The target is a TonB C-terminal domain-containing protein from Alteromonadaceae: MKTPLFYTTMLMFLSACSTVETLPSDSTGLIKLTHSREEAEKYWVASKLVAPEYPLSAARGKVAGCSRYQITIDTMGNTINAVLLESYPSNVFIAPSNAALNSWTWKPTEYNQNRTPISRTVQLDFYIEDARNYDQAKVHCAV

Starting antibody Fv, numbered sequentially along VH and VL: VH: DVQLQESGPGLVKPSQSLSLTCTVTGYYIVSSNFYNWIRQFPGNKLEWMGYINSNGNTIYNPSLKSRISITRDTSKNQFFLQLNSVTTEDTATYYCAIENIRGDYWGQGTLVTVSA VL: DIVLTQSPTIMSVSPGEKVTLTCSASSSVSTSLLYWYQQKPGSSPKVWIYSASKLASGVPARFSGSGSGTSYSLTISSMEAEDAASYFCLQGSGGLRTFGGGTKLELK

Backbone model:
């Protein structure tokens, strides 16, 4: 078990990008951003955002939480390829988050008139008055 | 990170309407939470005025219900206060605030003076 | 409407003294929705204690909160100069929010 291998191995692969002709289609201008709302908003700003539905069972149970996703904003300004990064509590808020995110649309900034697609992180929070799990939800979701 | 800023006229004449905007950065206002207006009178008394939630539903302080309207524009990430038929008793510092799973965030406040 | 009464309105305290601020409700309120705010001149209020007894992030350990039903308190075990501020309780039971009248805590 060698912990140091994770970071060293990844750096060496960057030098081998000289091969030609077989560029993946997703490499043609997709800008991958993690945890940088400010950087993502240089390219695409929200146009239509839809609030997620609070699950009835969670509302009745006074359960709060969040879902965090890596999404792609395509050249048309649609949200695609939503990949779940974390959900708290597990499996409570995933379905309403997916439904809301599928309805989110974006418009390009003046900086991004070429409509370059990006990948960015988004989080949907579910807060309810008098949540029974507020302290735990705050720890997981206030990141 | 999450920042709120109140804006609007600082002087309003009696019988007119007071209108304020809260601009939110670092947080999308469609998340499930509460977007509040609070005011603080001369003498430091605080009064919660009402909120709008992520679904557009509102709850108002009963003392203001006939005069107050809270609305939002999710595309501009803003929410708004309108208080009708103001009197000098409405002179106060007005705050916007977000209540969410991450905590409690307040703007800096804006003084609104109601005078002839 | 639930009325929150805070007394005294002004309290002057020497450094190192124990401070107890009280908040009395006209009817029972949920401890999970009982908050204390600290406000210094020129600044907006900040959540200091939530759920009646839990310290907000960055609040010194000399602060504590307690209470249930209609009677709540904020305690400072040893007064420091930076603790001079106005303190407000707030309750959120039933969807409405009600602030207490506040206690101004001054350094003697």
């Amino acid at each position: 078990m060698k912990t140091p291998l994770f970071y060293t191995t990844m750096l060496m692969f960057l030098s081998a990008c000289s091969t030609v002709e077989t560029l993946p289609s997703d490499s043609t201008g997709l800008i991958k951003l993690t945890h940088s709302r400010e950087e993502a908003e240089k390219y695409w700003v929200a146009s239509k955002l839809v609030a997620p539905e609070y699950p009835l069972s969670a509302a009745r149970g006074k359960v709060a939480g969040c879902s965090r996703y890596q999404i792609t904003i395509d050249t048309m300004g649609n949200t695609i390829n939503a990949v779940l990064l974390e959900s708290y509590p597990s499996n409570v808020f995933i379905a309403p988050s997916n439904a809301a995110l599928n309805s989110w649309t974006w418009k390009p900034t003046e900086y991004n008139q070429n409509r370059t697609p990006i990948s960015r992180t988004v989080q949907l929070d579910f807060y309810i008055e008098d949540a029974r799990n507020y302290d735990q939800a705050k720890v997981h979701c206030a990141v | 990170d999450v920042q709120l800023q109140e804006s609007g006229p600082g002087l309003v004449k009696p019988s007119q309407s007071l209108s304020l905007t809260c601009t939110v950065t670092g947080y999308y206002i469609v998340s499930s939470n509460f977007y509040n207006w609070i005011r603080q009178f001369p003498g430091n008394k605080l009064e919660w005025m009402g909120y709008i939630n992520s679904n557009g539903n509102t709850i108002y302080n009963p003392s203001l219900k006939s005069r107050i309207s809270i609305t939002r524009d999710t595309s501009k990430n803003q929410f708004f206060l309108q208080l009708n038929s103001v009197t000098t008793e409405d002179t106060a510092t007005y705050y916007c605030a977000i209540e969410n799973i991450r905590g409690d965030y307040w703007g800096q406040g804006t003084l609104v003076t109601v005078s002839a | 409407d639930i009325v929150l009464t805070q007394s005294p309105t002004i309290m002057s305290v020497s450094p190192g003294e124990k401070v107890t601020l009280t908040c009395s409700a006209s009817s029972s309120v949920s401890t999970s929705l009982l908050y204390w705010y600290q406000q210094k001149p020129g600044s907006s209020p900040k959540v200091w204690i939530y759920s009646a007894s839990k310290l907000a992030s960055g609040v010194p350990a000399r602060f504590s909160g307690s209470g249930s039903g209609t009677s709540y308190s904020l305690t400072i075990s040893s007064m420091e100069a930076e603790d001079a501020a106005s303190y407000f309780c707030l309750q959120g039971s039933g969807g409405l929010r009600t602030f207490g009248g506040g206690t101004k805590l001054e350094l003697k």

Every structure and effect reported here is computed rather than measured.

The first mutant combines VH p.Gly26Lys, VH p.Tyr28Ser and VL p.Ser32Asp, and its predicted affinity is much lower than that of the start, which remains the running best. VH Tyr28 originally rests against target Arg37, Leu49, Trp104, Trp106 and Arg120 and hydrogen-bonds to Glu41 and Arg120. Serine probably cannot fill this site. The new charges may also be repelled, since VH Gly26 lies near target Arg37 and VL Ser32 hydrogen-bonds to target Asp130. The mutant cannot be placed reliably on the target, so its own contacts are unknown.

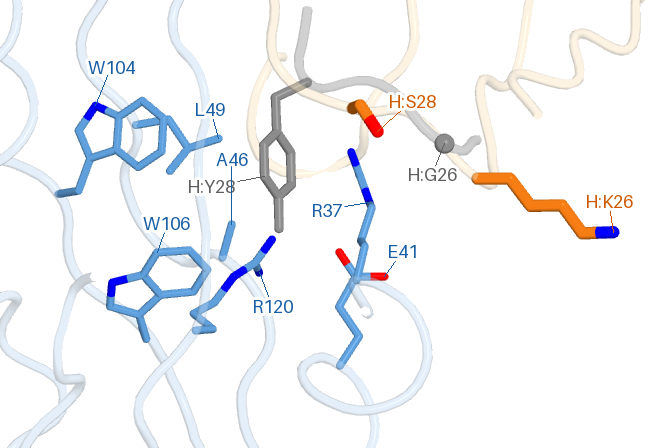
VH p.Tyr28Ser and p.Gly26Lys are overlaid on the earlier pose (old side chains gray, new orange), with target Arg37, Leu49, Trp104 and Trp106 in blue. Dashes in these pictures mark polar contacts in a single prediction; the text counts only contacts that most of the models share.

With VH p.Ser32Tyr and p.Phe34Leu, predicted affinity is lower than the running best's. VH Tyr32 keeps serine's contacts with target Tyr54, Asp125 and Phe126 but loses its hydrogen bonds to the Tyr127 backbone. VH Leu34 meets target Tyr127 as phenylalanine did. Hydrogen bonds from VH Tyr27 to target Asp125 and VH Tyr28 to target Glu41 disappear, suggesting that the loop shifts.

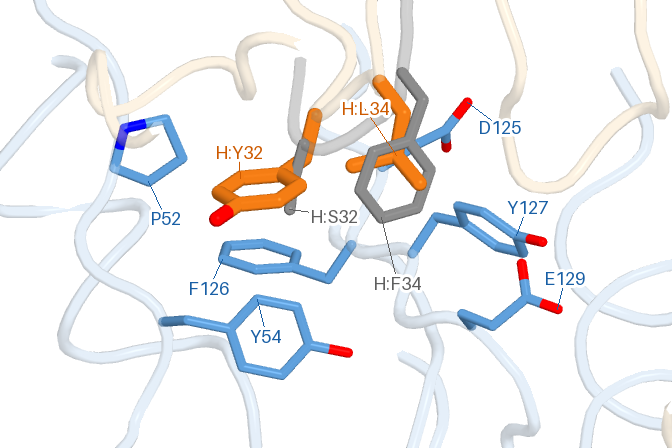
VH p.Ser32Tyr and p.Phe34Leu are shown with target Tyr54, Asp125, Phe126 and Tyr127.

VH p.Asn100Asp with p.Ile101Leu lowers predicted affinity sharply. In the running best, VH Ile101 sits against target Asp125, Tyr127, Ala137 and Cys141, while VH Asn100 only grazes target Tyr127 and Tyr134. No dependable complex emerges to show whether the added charge or the altered branching is responsible.

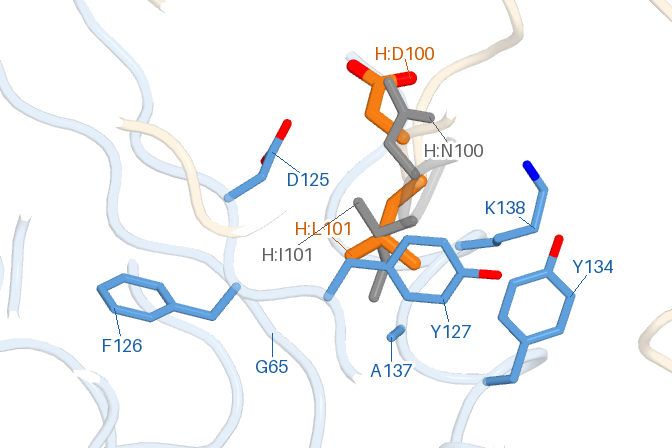
VH p.Ile101Leu and p.Asn100Asp appear with target Asp125, Tyr127, Tyr134 and Ala137.

Pairing VH p.Ile101Pro with VL p.Tyr35Gly also gives much lower predicted affinity. Proline may distort CDR-H3 where isoleucine supplied nonpolar packing, and glycine removes a ring that lightly touches target Tyr127. The mutant's placement is too uncertain to check either idea.

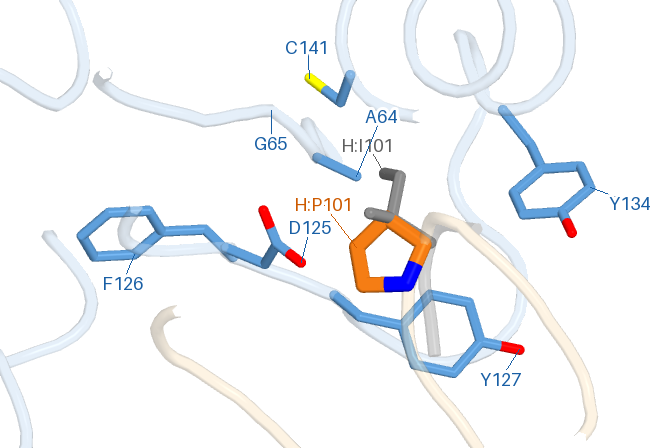
VH p.Ile101Pro is overlaid on the earlier pose beside target Asp125, Tyr127 and Cys141.

For VH p.Val30Trp with VL p.Lys54Tyr, predicted affinity falls far below the running best's. VH Val30 fits against target Leu49, Val50, Ala51 and Trp104, where tryptophan may be too bulky. VL Lys54 forms a salt bridge with target Asp135 that neutral tyrosine cannot reproduce. The new contacts are unresolved.

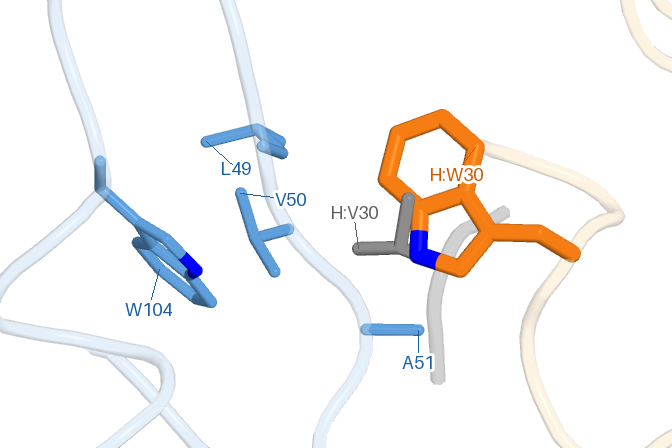
VH p.Val30Trp is shown with target Leu49, Val50, Ala51 and Trp104.

The mutant carrying VH p.Gly26Asp and p.Arg102Trp has much lower predicted affinity and no trustworthy binding mode. VH Gly26 only brushes target Arg37, whereas VH Arg102 forms a salt bridge with target Asp125 and touches Ala142. Losing that charge pair is a plausible cause, though it is not tested alone.

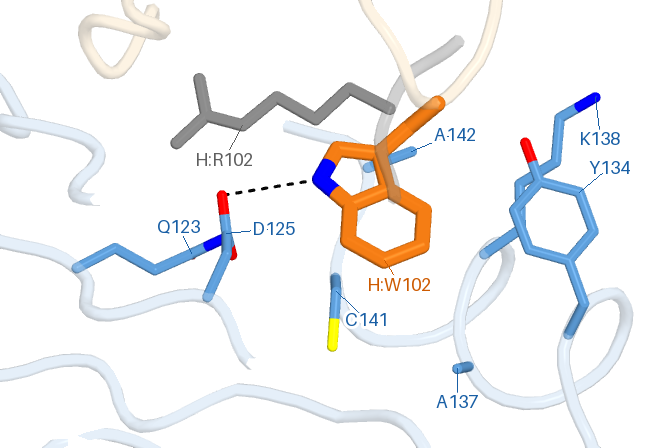
VH p.Arg102Trp appears with target Asp125, Cys141 and Ala142.

VH p.Val30Ile together with p.Asn100Asp leaves predicted affinity far lower, and the complex is poorly defined. Isoleucine adds only one carbon beside target Leu49 and Trp104. Both mutants with VH Asp100 fare badly, suggesting that an acid is unwelcome near target Tyr127 and Tyr134, although crowding by VH Ile30 remains possible.

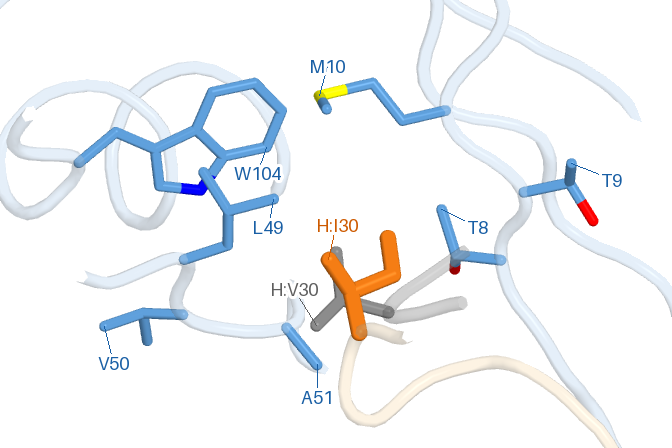
VH p.Val30Ile is drawn with target Leu49, Val50, Ala51 and Trp104.

When VH p.Tyr28Gln accompanies p.Gly103Tyr, predicted affinity is much lower. Glutamine can hydrogen-bond but lacks the ring that lay against target Leu49, Trp104 and Trp106. VH Gly103 has no consistent target contact, so tyrosine there might act through loop shape. Neither new side chain can be located reliably.

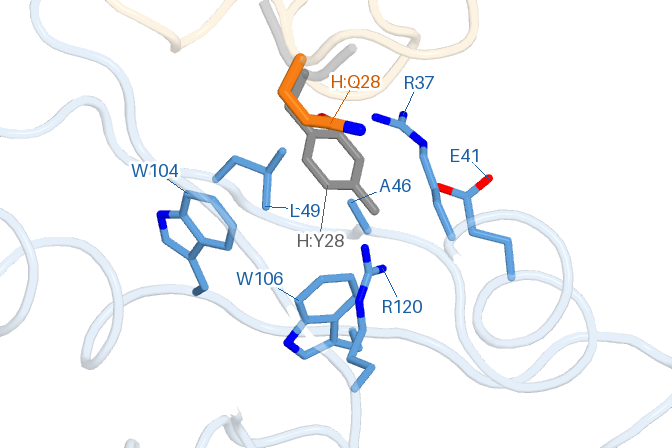
VH p.Tyr28Gln is overlaid on the earlier pose among target Leu49, Trp104, Trp106 and Arg120.

VL p.Ser30Gly and p.Tyr50Ile produce a large drop in predicted affinity, with no settled pose. VL Ser30 scarcely reaches target Asp130, but the framework residue VL Tyr50 leans on target Tyr134. Shorter, branched isoleucine may be a poor substitute in that aromatic contact.

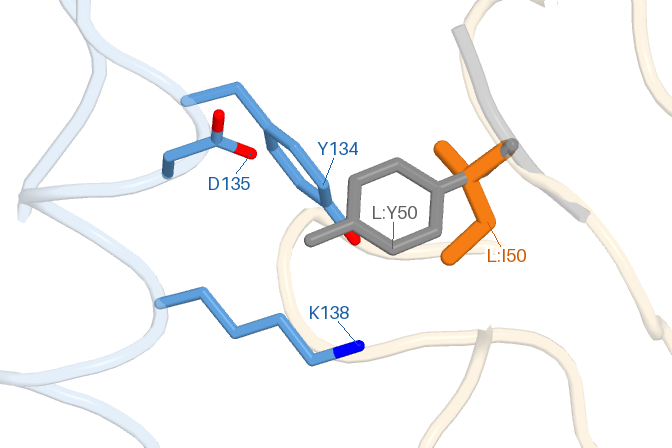
VL p.Tyr50Ile is overlaid on the earlier pose near target Tyr134, Asp135 and Lys138.

With VH p.Tyr28Arg and p.Asn55Tyr, predicted affinity is again far lower, and the binding geometry is uncertain. Arginine replaces a well-packed ring with a positive charge that target Arg37 and Arg120 would probably repel. VH Asn55 makes only glancing contact with target Ala51 and Pro52, and its replacement's contribution is unclear.

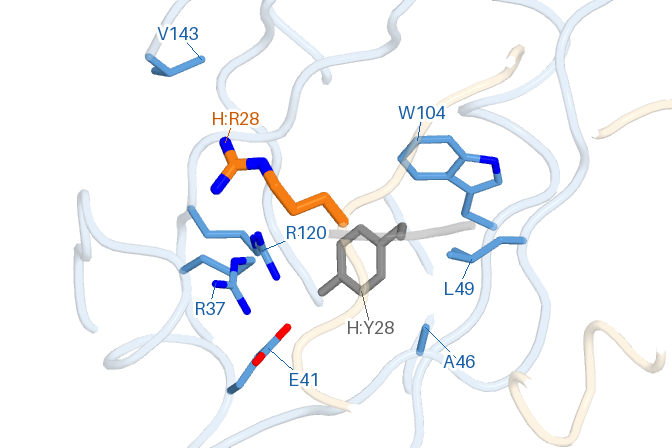
VH p.Tyr28Arg appears with target Arg37, Glu41, Trp104 and Arg120.

Combining VH p.Ile101Leu with VL p.Gly92Arg gives higher predicted affinity, and this mutant becomes the running best. Leucine retains contact with target Tyr127, Ala137 and Cys141 and trades Asp125 for Gly65 and Tyr134. Where glycine hardly touched target Glu129, VL Arg92 forms a salt bridge, and it also hydrogen-bonds to target Tyr127. In exchange, VH Glu99 leaves target Tyr127 and lies near the like-charged Glu129, and VL Gly95 loses its backbone hydrogen bond to target Glu129. Neither mutation can be credited alone, but leucine's acceptance here casts further suspicion on its earlier partner, VH Asp100.

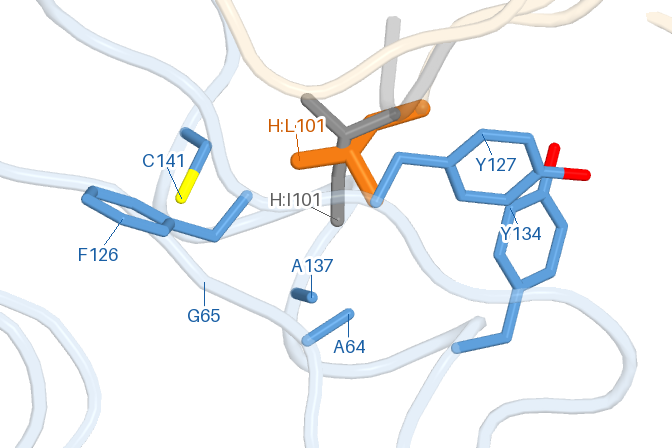
VH p.Ile101Leu is shown with target Gly65, Tyr127, Tyr134, Ala137 and Cys141.

Adding VH p.Tyr28Phe, VH p.Asn100Thr and VL p.Ser30Arg raises predicted affinity further, and all three are carried forward. VH Phe28 gives up tyrosine's hydrogen bonds and its contact with target Arg37, and nestles among target Leu49, Trp104, Trp106, Arg120 and Val122. The ring therefore seems to matter more than the hydroxyl. Neutral VH Thr100 stays as peripheral as asparagine. VL Arg30 makes a new salt bridge with target Asp130, although VL Arg92 loses its bridge to target Glu129. VH Ser31 and Ser75 gain hydrogen bonds to the backbones of target Asp125 and Ser47, respectively.

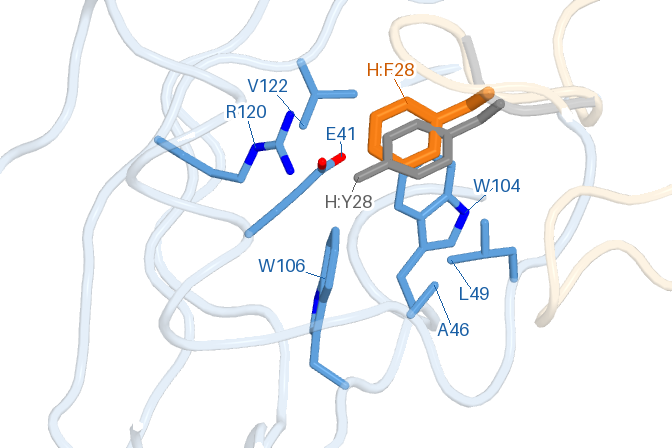
VH p.Tyr28Phe is drawn with target Leu49, Trp104, Trp106, Arg120 and Val122.

On this background, VH p.Tyr27Phe, p.Phe28Leu and p.Phe34Gly make predicted affinity much lower and are not kept. They remove the VH Tyr27 hydroxyl, the likely hydrogen-bond donor to target Asp125, along with the VH Phe28 ring beside the target tryptophans and the VH Phe34 ring against target Tyr127 and Glu129. No credible complex is predicted, and the losses cannot be ranked.

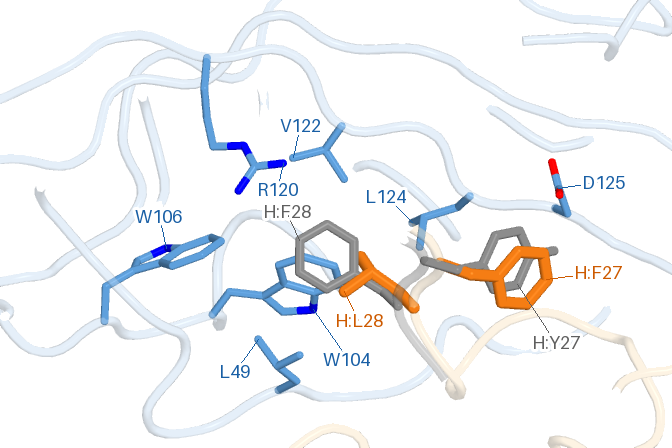
VH p.Phe28Leu and p.Tyr27Phe are overlaid on the earlier pose with target Trp104, Trp106 and Asp125.

The mutant with VH p.Tyr35Ser and VL p.Ser32Asn has higher predicted affinity and becomes the running best. VL Asn32 hydrogen-bonds to target Asp130 as serine did, and neither residue at VH position 35 steadily contacts the target. VH Tyr27 replaces VH Ser31 in packing against target Asp125. VH Ser32 gains packing against target Tyr127 but loses a backbone hydrogen bond to it and contact with target Tyr54. These exchanges do not clearly explain the gain.

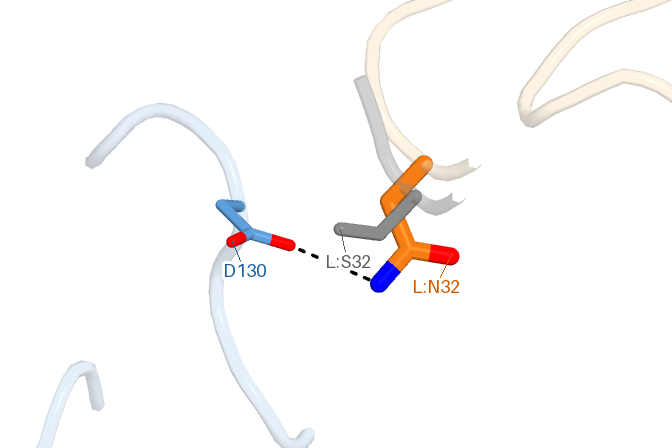
VL p.Ser32Asn appears beside target Asp130.

VH p.Val30Asp with VL p.Arg97Gln brings predicted affinity far below the running best's, leaving no reliable pose. Aspartate would put a charge against nonpolar target Leu49, Ala51 and Trp104, while glutamine forfeits the salt bridge from VL Arg97 to target Glu129. Either could account for the decline.

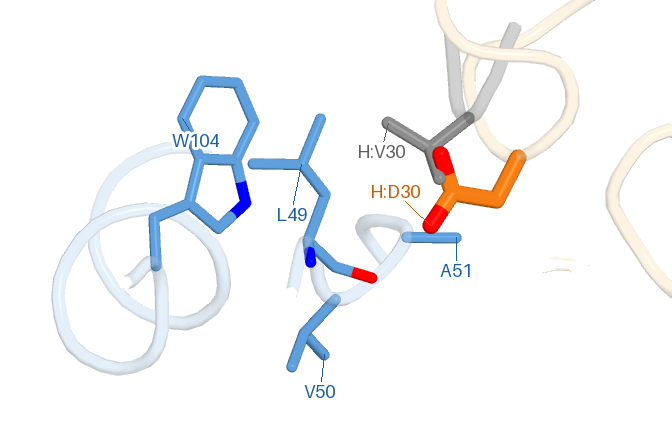
VH p.Val30Asp is shown with target Leu49, Val50, Ala51 and Trp104.

The best design overall carries VH p.Tyr28Phe, p.Tyr35Ser, p.Asn100Thr and p.Ile101Leu with VL p.Ser30Arg, p.Ser32Asn and p.Gly92Arg. Its predicted affinity is much higher than the starting design's.

Final sequence: VH: DVQLQESGPGLVKPSQSLSLTCTVTGYFIVSSNFSNWIRQFPGNKLEWMGYINSNGNTIYNPSLKSRISITRDTSKNQFFLQLNSVTTEDTATYYCAIETLRGDYWGQGTLVTVSA VL: DIVLTQSPTIMSVSPGEKVTLTCSASSSVRTNLLYWYQQKPGSSPKVWIYSASKLASGVPARFSGSGSGTSYSLTISSMEAEDAASYFCLQRSGGLRTFGGGTKLELK

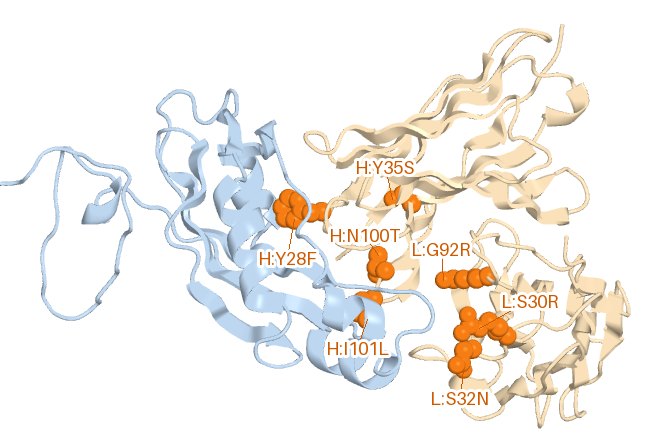
The whole final complex shows the target in pale blue, the binder in pale orange and side chains that differ from the start as orange spheres.

For this target, the predictions favor a binder that packs through CDR-H1 and CDR-H3. That means an aromatic ring at VH 28 against target Leu49, Trp104 and Trp106, a compact valine at VH 30, and an aliphatic residue such as leucine at VH 101 among target Tyr127, Tyr134, Ala137 and Cys141. Small serines at VH 31 and 32 hydrogen-bond to the target backbone at Asp125 and Tyr127, while VH Tyr27, VH Phe34 and VL Tyr50 cover target Asp125, Tyr127 and Tyr134, respectively.

They also favor positive partners for the target's acids: VH Arg102 for Asp125, VL Arg97 for Glu129, VL Arg30 for Asp130 and VL Lys54 for Asp135. Neutral polar residues suit VL 32 and VH 100. Changes to avoid include removing the contacting rings or these salt bridges, placing an acid at VH 100 or VL 32, adding bulk at VH 30 or 32, charging VH 30, and putting proline at VH 101. Because every mutant carries several mutations, each single-position preference remains an inference.